Shaping a minibinder against a NeuD family sugar O-acyltransferase

The surface this binder covers is a short helical stretch and its neighbouring loops, where nonpolar side chains lie among charged ones. It belongs to a sugar O-acyltransferase of the sialic acid O-acetyltransferase NeuD family, from Hyphomicrobiales.

The target sequence, possibly one domain of the protein: MKTPLLILGCGGHGRVVADAALDCGYEEIAFLDDRYDALPGPVPFPVLGAMKMMSALVDRWPTAIVAIGDGRRRLALFHDLKRAGYATPSIVHPSAVISRGARLGEGVFIAAGAIINTGAKIADAVIVNTGARIDHDCEIGDGTHIAPGVTLSGAVIVGATSWIGTGSSVKQDIRIGDDVTIGVGAAVVKHIPNPGTYVGVPARRQDKRKDGRA

The starting design, a helical minibinder of 71 residues: SKLEILLSFLYGLEAEGMDKDEAYSKLARKLFNATQSVEKVQKLEKVYEQSTDEDFFDRMEEALYDIFEED

A model of the two together, with the target as the first chain:
């Protein structure tokens, strides 16, 4: 029987993680969310308070995962959980296919339909979202979000706290750095070492737009 | 009593010279374990947020009395 699970974040992603946790055999689930006193809508499990309540709850809720979309915030909360003594297992939807040759860090969420191939290394607090495909020997840094439907070809390296946008594709052997955002549907065919937002086919650094203020 | 246990715990943290953030975390954990009450921990938290390094232990003591008086 799995221990009680505390999920940090009760927005849309938090509800996705809760569903996956139920499918993995978790039975007792609760949320923390900084909006606990003014939730935007119904949630399927109790919301016990703001994130900082974690310091009081570890003996009753010894297992936790962070379900916040922002990678830097998620990674910071993940480290707070570790310092507070929580176990931070990864949650893998039963329909995901993970090669025996892949390695996952802690606090990782692998969504329904995701495929992770041999030699892949997924660091801590990563989200591999719905139907994303991570091919052989990829490396994904801490707190990075691989959005739904993303395809990473072989031996792609993505740094920490990056966001690889929905439906985008990355050519084999590409290196993407820290704090990079890849736009929806973009095709990455060149290395992206520097932080910033890259969009389009092929993906290019997004230009400043003229909006009448300058 | 639970109050006496928590007060004794608080006084021990003070005697160790523990900084307020670490002491609060330990006290909040003990309060939840003793009462299973999120509401009581939230009351303690509000007082902690208003506290200074210099008045923290006095404020925690007063809050504990108030929290258990309501029961």
């Amino acid at each position: 029987m799995k221990t009680p699970l505390l999920i940090l974040g009760c927005g849309g992603h938090g509800r996705v993680v809760a569903d996956a946790a139920l499918d993995c055999g978790y039975e007792e689930i609760a949320f923390l969310d900084d909006r606990y006193d003014a939730l935007p809508g119904p949630v399927p499990f109790p919301v016990l308070g703001a994130m900082k309540m974690m310091s009081a709850l570890v003996d009753r809720w010894p297992t936790a995962i962070v379900a916040i979309g922002d990678g830097r915030r998620r990674l910071a909360l993940f480290h707070d959980l570790k310092r507070a003594g929580y176990a931070t297992p990864s949650i893998v939807h039963p329909s995901a296919v993970i090669s025996r040759g892949a390695r996952l860090g802690e606090g990782v969420f692998i969504a329904a339909g995701a495929i992770i191939n041999t030699g892949a290394k997924i660091a801590d607090a990563v989200i591999v979202n719905t139907g994303a495909r991570i091919d052989h020997d990829c490396e994904i840094g801490d707190g990075t979000h691989i959005a739904p439907g993303v395809t990473l070809s072989g031996a792609v390296i993505v740094g920490a706290t990056s966001w690889i946008g929905t439906g985008s594709s990355v050519k084999q052997d590409i290196r993407i750095g820290d704090d990079v955002t890849i736009g929806v549907g973009a095709a990455v065919v060149k290395h992206i070492p520097n932080p910033g937002t890259y969009v389009g086919v092929p993906a290019r650094r997004q230009d400043k737009r003229k909006d009448g203020r300058a | 009593s639970k109050l006496e246990i928590l007060l004794s715990f608080l006084y021990g943290l003070e005697a160790e010279g523990m900084d307020k953030d670490e002491a609060y975390s330990k006290l909040a954990r003990k309060l939840f374990n003793a009462t299973q009450s999120v509401e009581k921990v939230q009351k303690l938290e509000k007082v902690y947020e208003q506290s200074t390094d210099e008045d923290f232990f006095d404020r925690m003591e007063e809050a504990l009395y108030d929290i258990f008086e309501e029961d």

All structures and outcomes here are predictions, with no measurements behind them.

At the start, the binder's second helix sets Arg29, Phe32 and Asn33 against target residues Ala56 through Arg60. Its third helix covers target Leu48, Lys52, Met53 and Ala56. Each trial mutates the working design, the best binder so far, and is compared with it.

Trial 1 puts aspartate in place of Ser25, which grazes target Ser55 from the second helix, and arginine in place of Gln42, which rests on target Met53 from the third. Predicted binding is greatly improved, and both mutations are kept. Asp25 forms a salt bridge with target Lys52 and a hydrogen bond to Ser55. Arg42 lies against target Tyr36 and Met53 and hydrogen bonds to the backbone of Leu48. Binder Tyr24 and Tyr48 also settle against target Lys52. Charge pairing and arginine's reach may both contribute, but their shares cannot be separated.

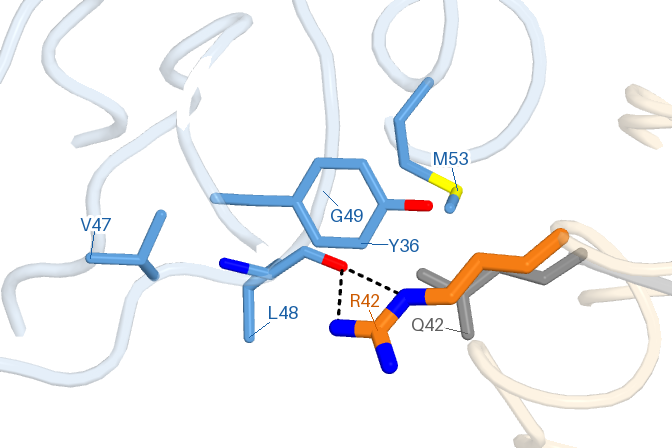
Arginine (orange) in place of Gln42 (gray), with target residues including Tyr36, Leu48 and Met53 (blue). These views use one predicted model apiece and draw its polar contacts as dashes; the text goes by what most predictions agree on, which may be fewer bonds.

Trial 2 tests serine in place of Ala28, a second-helix residue in faint contact with target Ala56. This is predicted to be strongly deleterious, and no reliable binding arrangement emerges. In this sequence, a hydroxyl may be poorly accommodated beside the target's nonpolar methyl group.

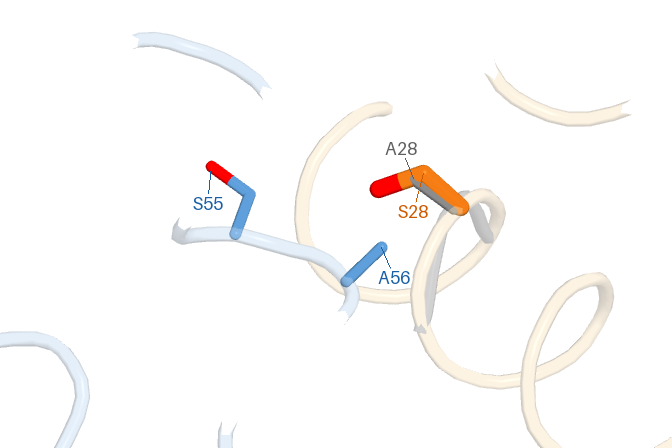
Serine in place of Ala28, overlaid beside target Ser55 and Ala56.

Trial 3 puts leucine in place of Met18, a loop residue without lasting target contact. Predicted binding is essentially unchanged, and methionine stays. Leucine makes no lasting contact either, which probably explains the indifference.

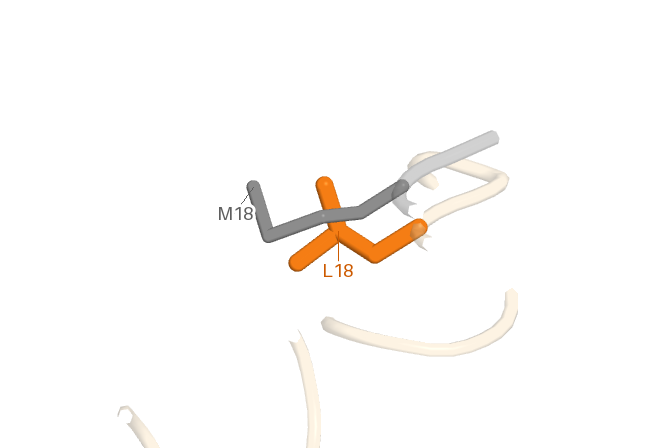
Leucine in place of Met18, with no target residue nearby.

Trial 4 combines serine in place of Ala28, beside target Ala56, with tyrosine in place of Glu45, which leans on target Lys52 from the third helix. The pair is expected to hurt. The binder sits differently, with Ser28 out of steady contact and Tyr45 on target Pro42, Val43 and Pro44. Either mutation could be behind the move.

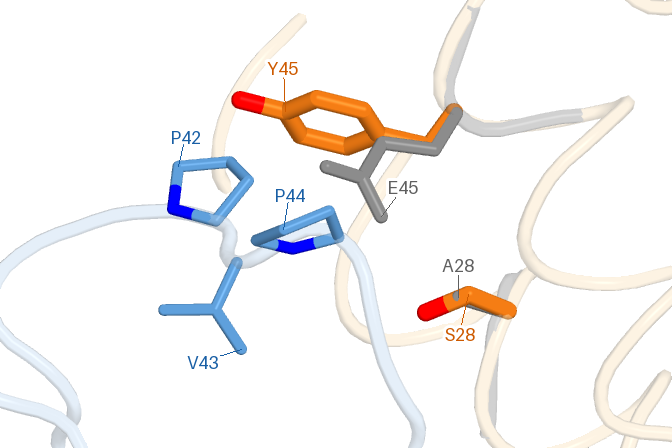
Tyrosine in place of Glu45 and serine in place of Ala28, overlaid with target Pro42, Val43 and Pro44.

Trial 5 has leucine in place of Arg29, which touches target Val58 and forms a salt bridge with Asp59, and isoleucine in place of Tyr48, which lies against target Lys52. Predicted binding is sharply reduced, leaving no dependable model of the complex. Losing the charge pair, the aromatic ring along the lysine, or both could be responsible.

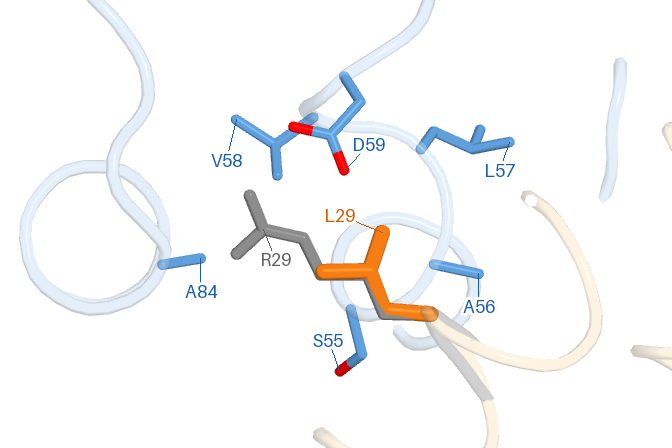
Leucine in place of Arg29, overlaid near target Val58 and Asp59.

Trial 6 puts lysine in place of Asn33, which hydrogen bonds to target Asp59, and valine in place of Arg42, which meets target Tyr36, Leu48 and Met53. The combination is predicted to be very harmful, and the binder cannot be placed with confidence. Valine's short, nonpolar side chain cannot make arginine's hydrogen bond, though the lysine may also be costly.

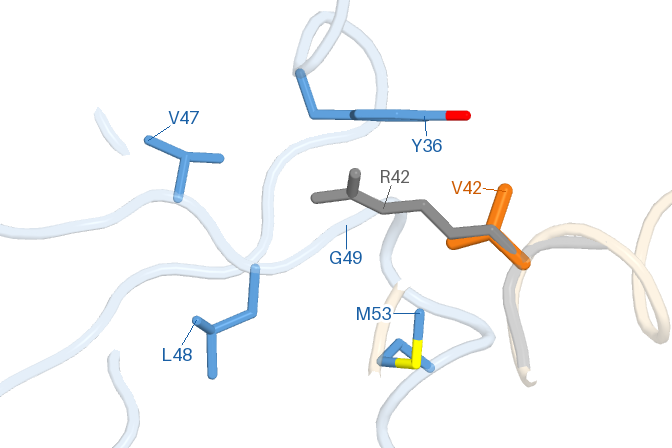
Valine in place of Arg42, overlaid near target Tyr36, Leu48 and Met53.

Trial 7 puts valine in place of Leu6 in the first helix and serine in place of Asp19 in a loop, neither in steady contact with the target. The pair is predicted to be beneficial and joins the working design. The new residues also stay off the interface, while binder Ala28 now rests on target Ala56. The contacts do not clearly explain the gain.

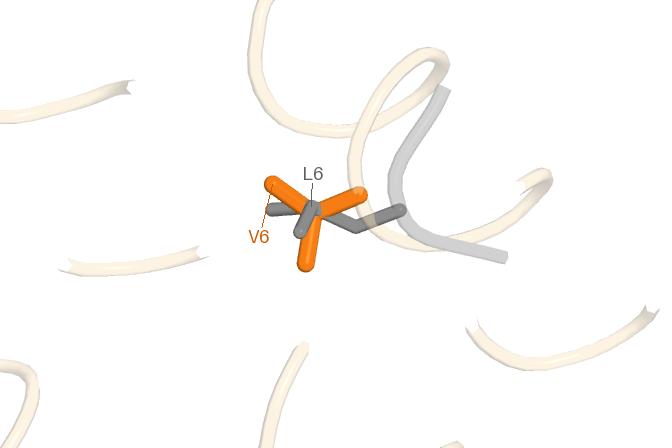
Valine in place of Leu6, with no target residue nearby.

Trial 8 tests only tyrosine in place of Glu45, the neighbour of target Lys52. It is expected to help, and is carried forward. The ring lies against target Tyr36, Ala50, Lys52 and Met53, probably burying more nonpolar surface than glutamate can. Binder Val38 gains contact with target Trp61, and binder Lys46 with target Tyr36. Binder Arg29 shifts from target Val58 to Ala56, while binder Ala28 and Asn33 pack less closely. The poor result of trial 4 thus seems to reflect Ser28 or the earlier background.

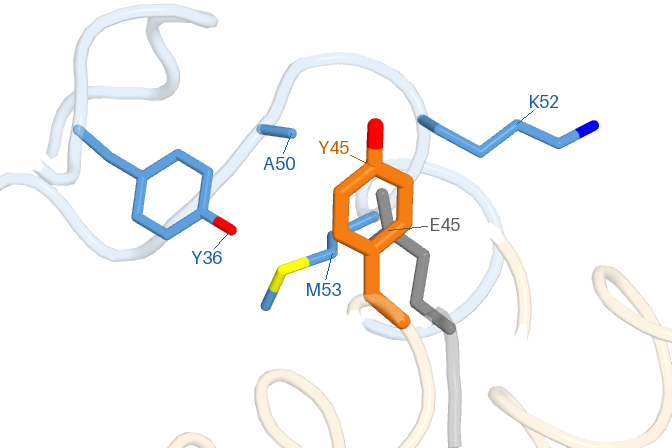
Tyrosine in place of Glu45, among target Tyr36, Ala50, Lys52 and Met53.

Trial 9 pairs serine in place of Ala28, now brushing target Ser55 and Ala56, with lysine in place of Asn33, still hydrogen bonded to target Asp59. Predicted binding is greatly reduced. The binder changes position, and neither new residue holds a contact. Together the mutations may unseat the second helix.

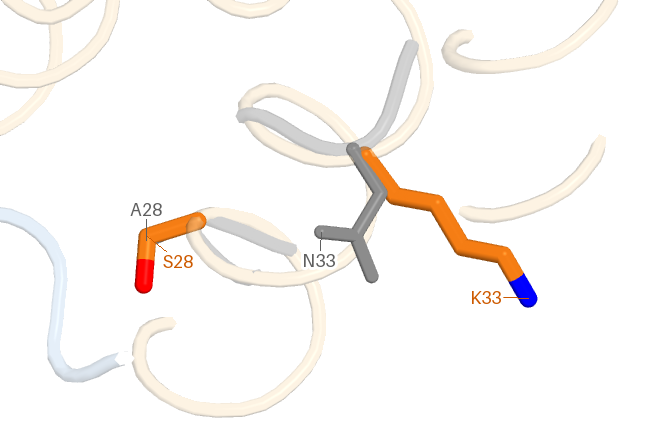
Overlay of lysine in place of Asn33 and serine in place of Ala28.

Trial 10 puts serine in place of Ala28, lysine in place of Arg29, asparagine in place of Tyr45 and glutamine in place of Glu62. Ala28 and Arg29 adjoin target Ala56, the arginine also pairing with Asp59. Tyr45 covers the patch around target Met53, and Glu62, in the fourth helix, is off the interface. The set is predicted to be strongly deleterious, with no trustworthy placement. Losing the tyrosine ring is one plausible cause among several.

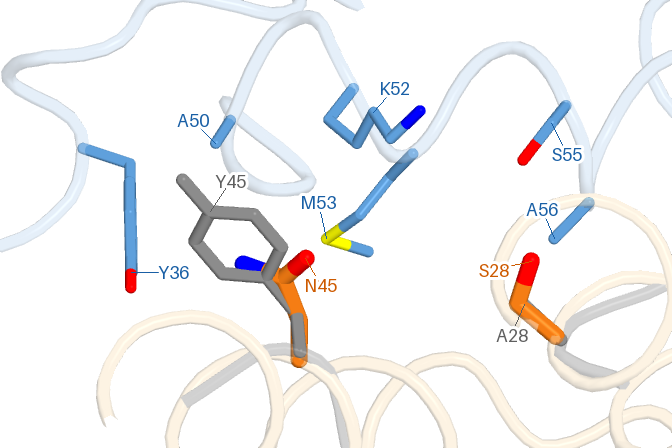
Asparagine in place of Tyr45 and serine in place of Ala28, overlaid near target Tyr36, Met53 and Ala56.

Trial 11 has threonine in place of Asp21, lysine in place of Arg29, histidine in place of Arg42 and phenylalanine in place of Tyr45. Asp21 grazes target Lys52, Arg29 pairs with target Asp59, and the other two share target Tyr36 and Met53. These mutations are expected to hurt badly. The binder relocates, setting Thr21 on target Pro42, Lys29 on target Tyr36, His42 on target Pro44 and Phe45, and its own Phe45 on target Pro42 through Pro44. Keeping a charge or a ring apparently does not ensure the same fit when several contacts change together.

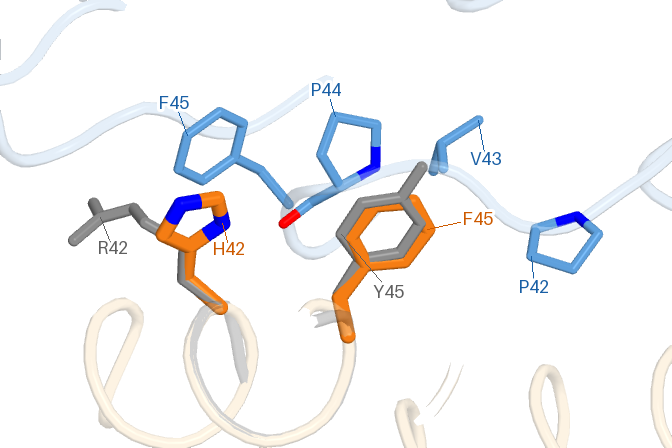
Phenylalanine in place of Tyr45 and histidine in place of Arg42, overlaid with target Pro42 through Phe45.

Trial 12 isolates lysine in place of Asn33, the hydrogen bond partner of target Asp59. It is predicted to be very harmful. The binder docks differently, and Lys33 finds no steady partner. Although lysine complements aspartate in charge, the shorter asparagine's geometry seems to matter more in this background.

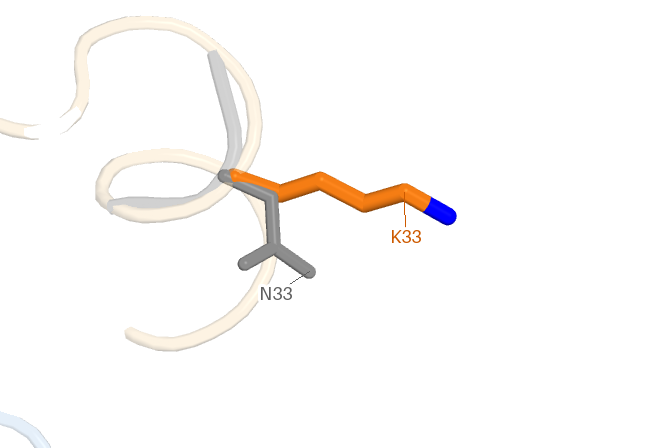
Overlay of lysine in place of Asn33.

Trial 13 puts arginine in place of Ala28, beside target Ser55 and Ala56, and leucine in place of Lys46, which touches target Tyr36 and forms a salt bridge with Asp37. Predicted binding is severely reduced, and no convincing complex forms. Arginine may crowd the target helix, while leucine gives up a charge pair.

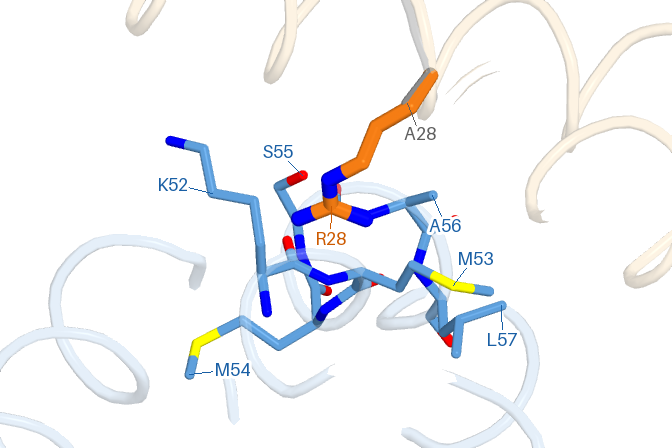
Arginine in place of Ala28, overlaid against target Lys52 through Leu57.

Trial 14 tests tryptophan in place of Tyr24, serine in place of Ala28, lysine in place of Asn33 and lysine in place of Gln50. The first three adjoin target Lys52, Ala56 and Asp59 respectively, while Gln50 has no steady partner. The set is predicted to be highly deleterious. Of the new residues, only Trp24 holds a contact, with target Pro42, and binder Arg29 leaves target Ala56. The loss may share its cause with trial 9.

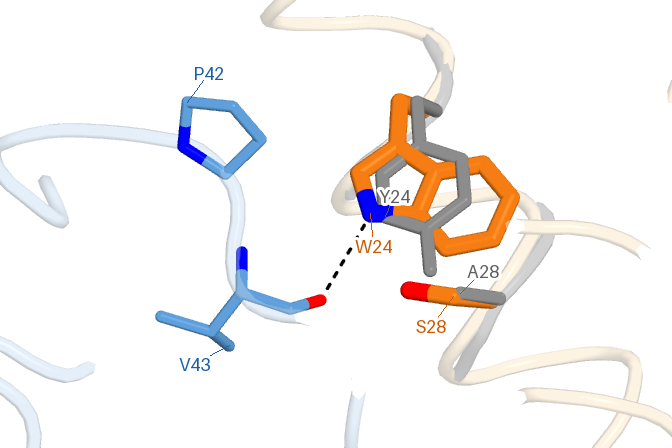
Tryptophan in place of Tyr24 and serine in place of Ala28, overlaid with target Pro42 and Val43.

Trial 15 again has serine in place of Ala28 and lysine in place of Asn33, facing target Ala56 and Asp59. It adds alanine in place of Ile5 and threonine in place of Phe9, both off the interface in the first helix. This is expected to hurt greatly. The binder shifts, and none of the new residues keeps a target contact. The smaller first-helix side chains may also weaken the binder's own packing.

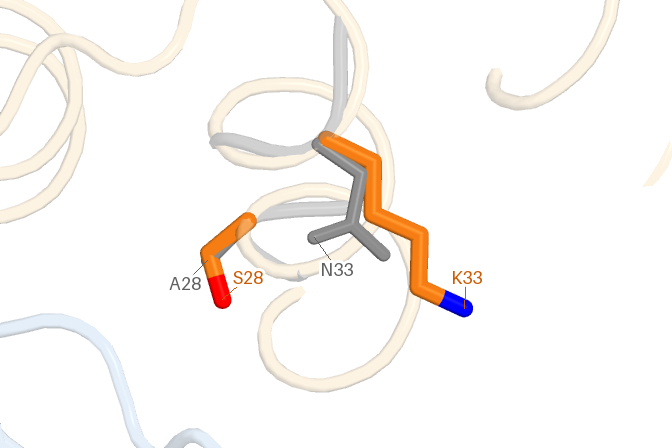
Overlay of lysine in place of Asn33 and serine in place of Ala28.

Trial 16 puts tryptophan in place of Asp25, phenylalanine in place of Ala28, tyrosine in place of Arg29 and tryptophan in place of Tyr45. Asp25 and Arg29 form salt bridges with target Lys52 and Asp59, Ala28 brushes target Ala56, and Tyr45 covers the patch around target Met53. Predicted binding is drastically reduced, with no credible placement. Added bulk and lost charge pairs are both likely causes.

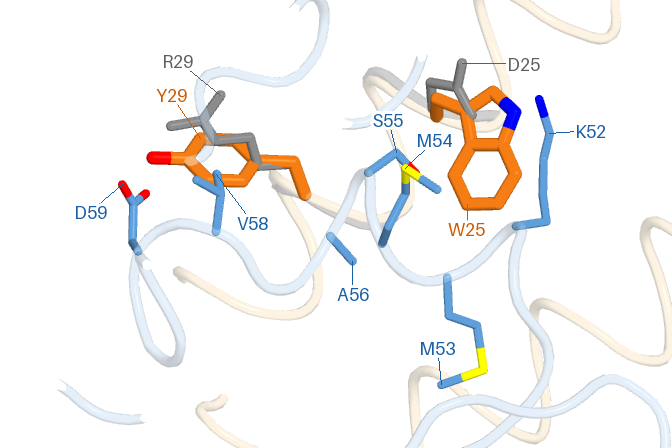
Tyrosine in place of Arg29 and tryptophan in place of Asp25, overlaid near target Lys52, Ser55 and Asp59.

Trial 17 tests aspartate in place of Glu22, phenylalanine in place of Tyr24, serine in place of Ala28 and lysine in place of Asn33, all in the second helix. Glu22 has no steady partner, and the others adjoin target Lys52, Ala56 and Asp59 respectively. The set is predicted to be helpful and is kept. Phe24 stays on target Lys52, Ser28 and Lys33 only skim target Ala56 and Asp59, and Asp22 holds no contact. Comparison with trial 9 suggests that Asp22, Phe24 or both make the other mutations acceptable, although the contacts do not show how.

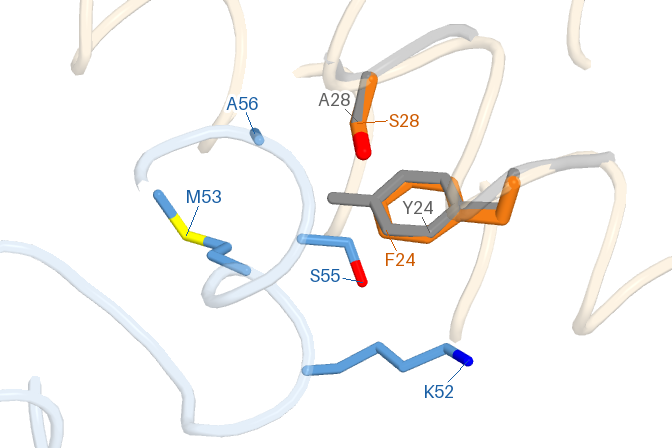
Phenylalanine in place of Tyr24 and serine in place of Ala28, near target Lys52, Ser55 and Ala56.

The best design overall carries the mutations of trials 1, 7, 8 and 17. Its interface is confidently modelled, and its predicted binding is greatly improved over the start.

Its sequence: SKLEIVLSFLYGLEAEGMSKDDAFDKLSRKLFKATQSVEKVRKLYKVYEQSTDEDFFDRMEEALYDIFEED

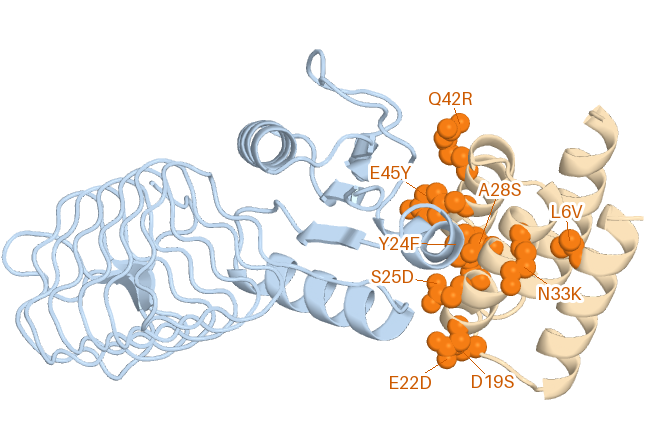
The final complex, with the target pale blue, the binder pale orange and the mutated side chains as orange spheres.

The predictions favor a binder that surrounds target Lys52 with an acidic side chain at position 25, aromatic rings at 24, 45 and 48, and a backbone hydrogen bond from 21. Binder Tyr45 and Arg42 cover target Tyr36 and Met53, and the arginine reaches the backbone of target Leu48. Binder Phe32, Val38 and Val41, never varied, supply nonpolar packing, while basic side chains at 29 and 46 pair with target Asp59 and Asp37.

The predictions disfavor combinations that remove these salt bridges, shorten the side chains at binder positions 42 or 45, or put bulk at 28. Serine at 28 and lysine at 33 are best avoided as single mutations, since they are favored only alongside Asp22 and Phe24.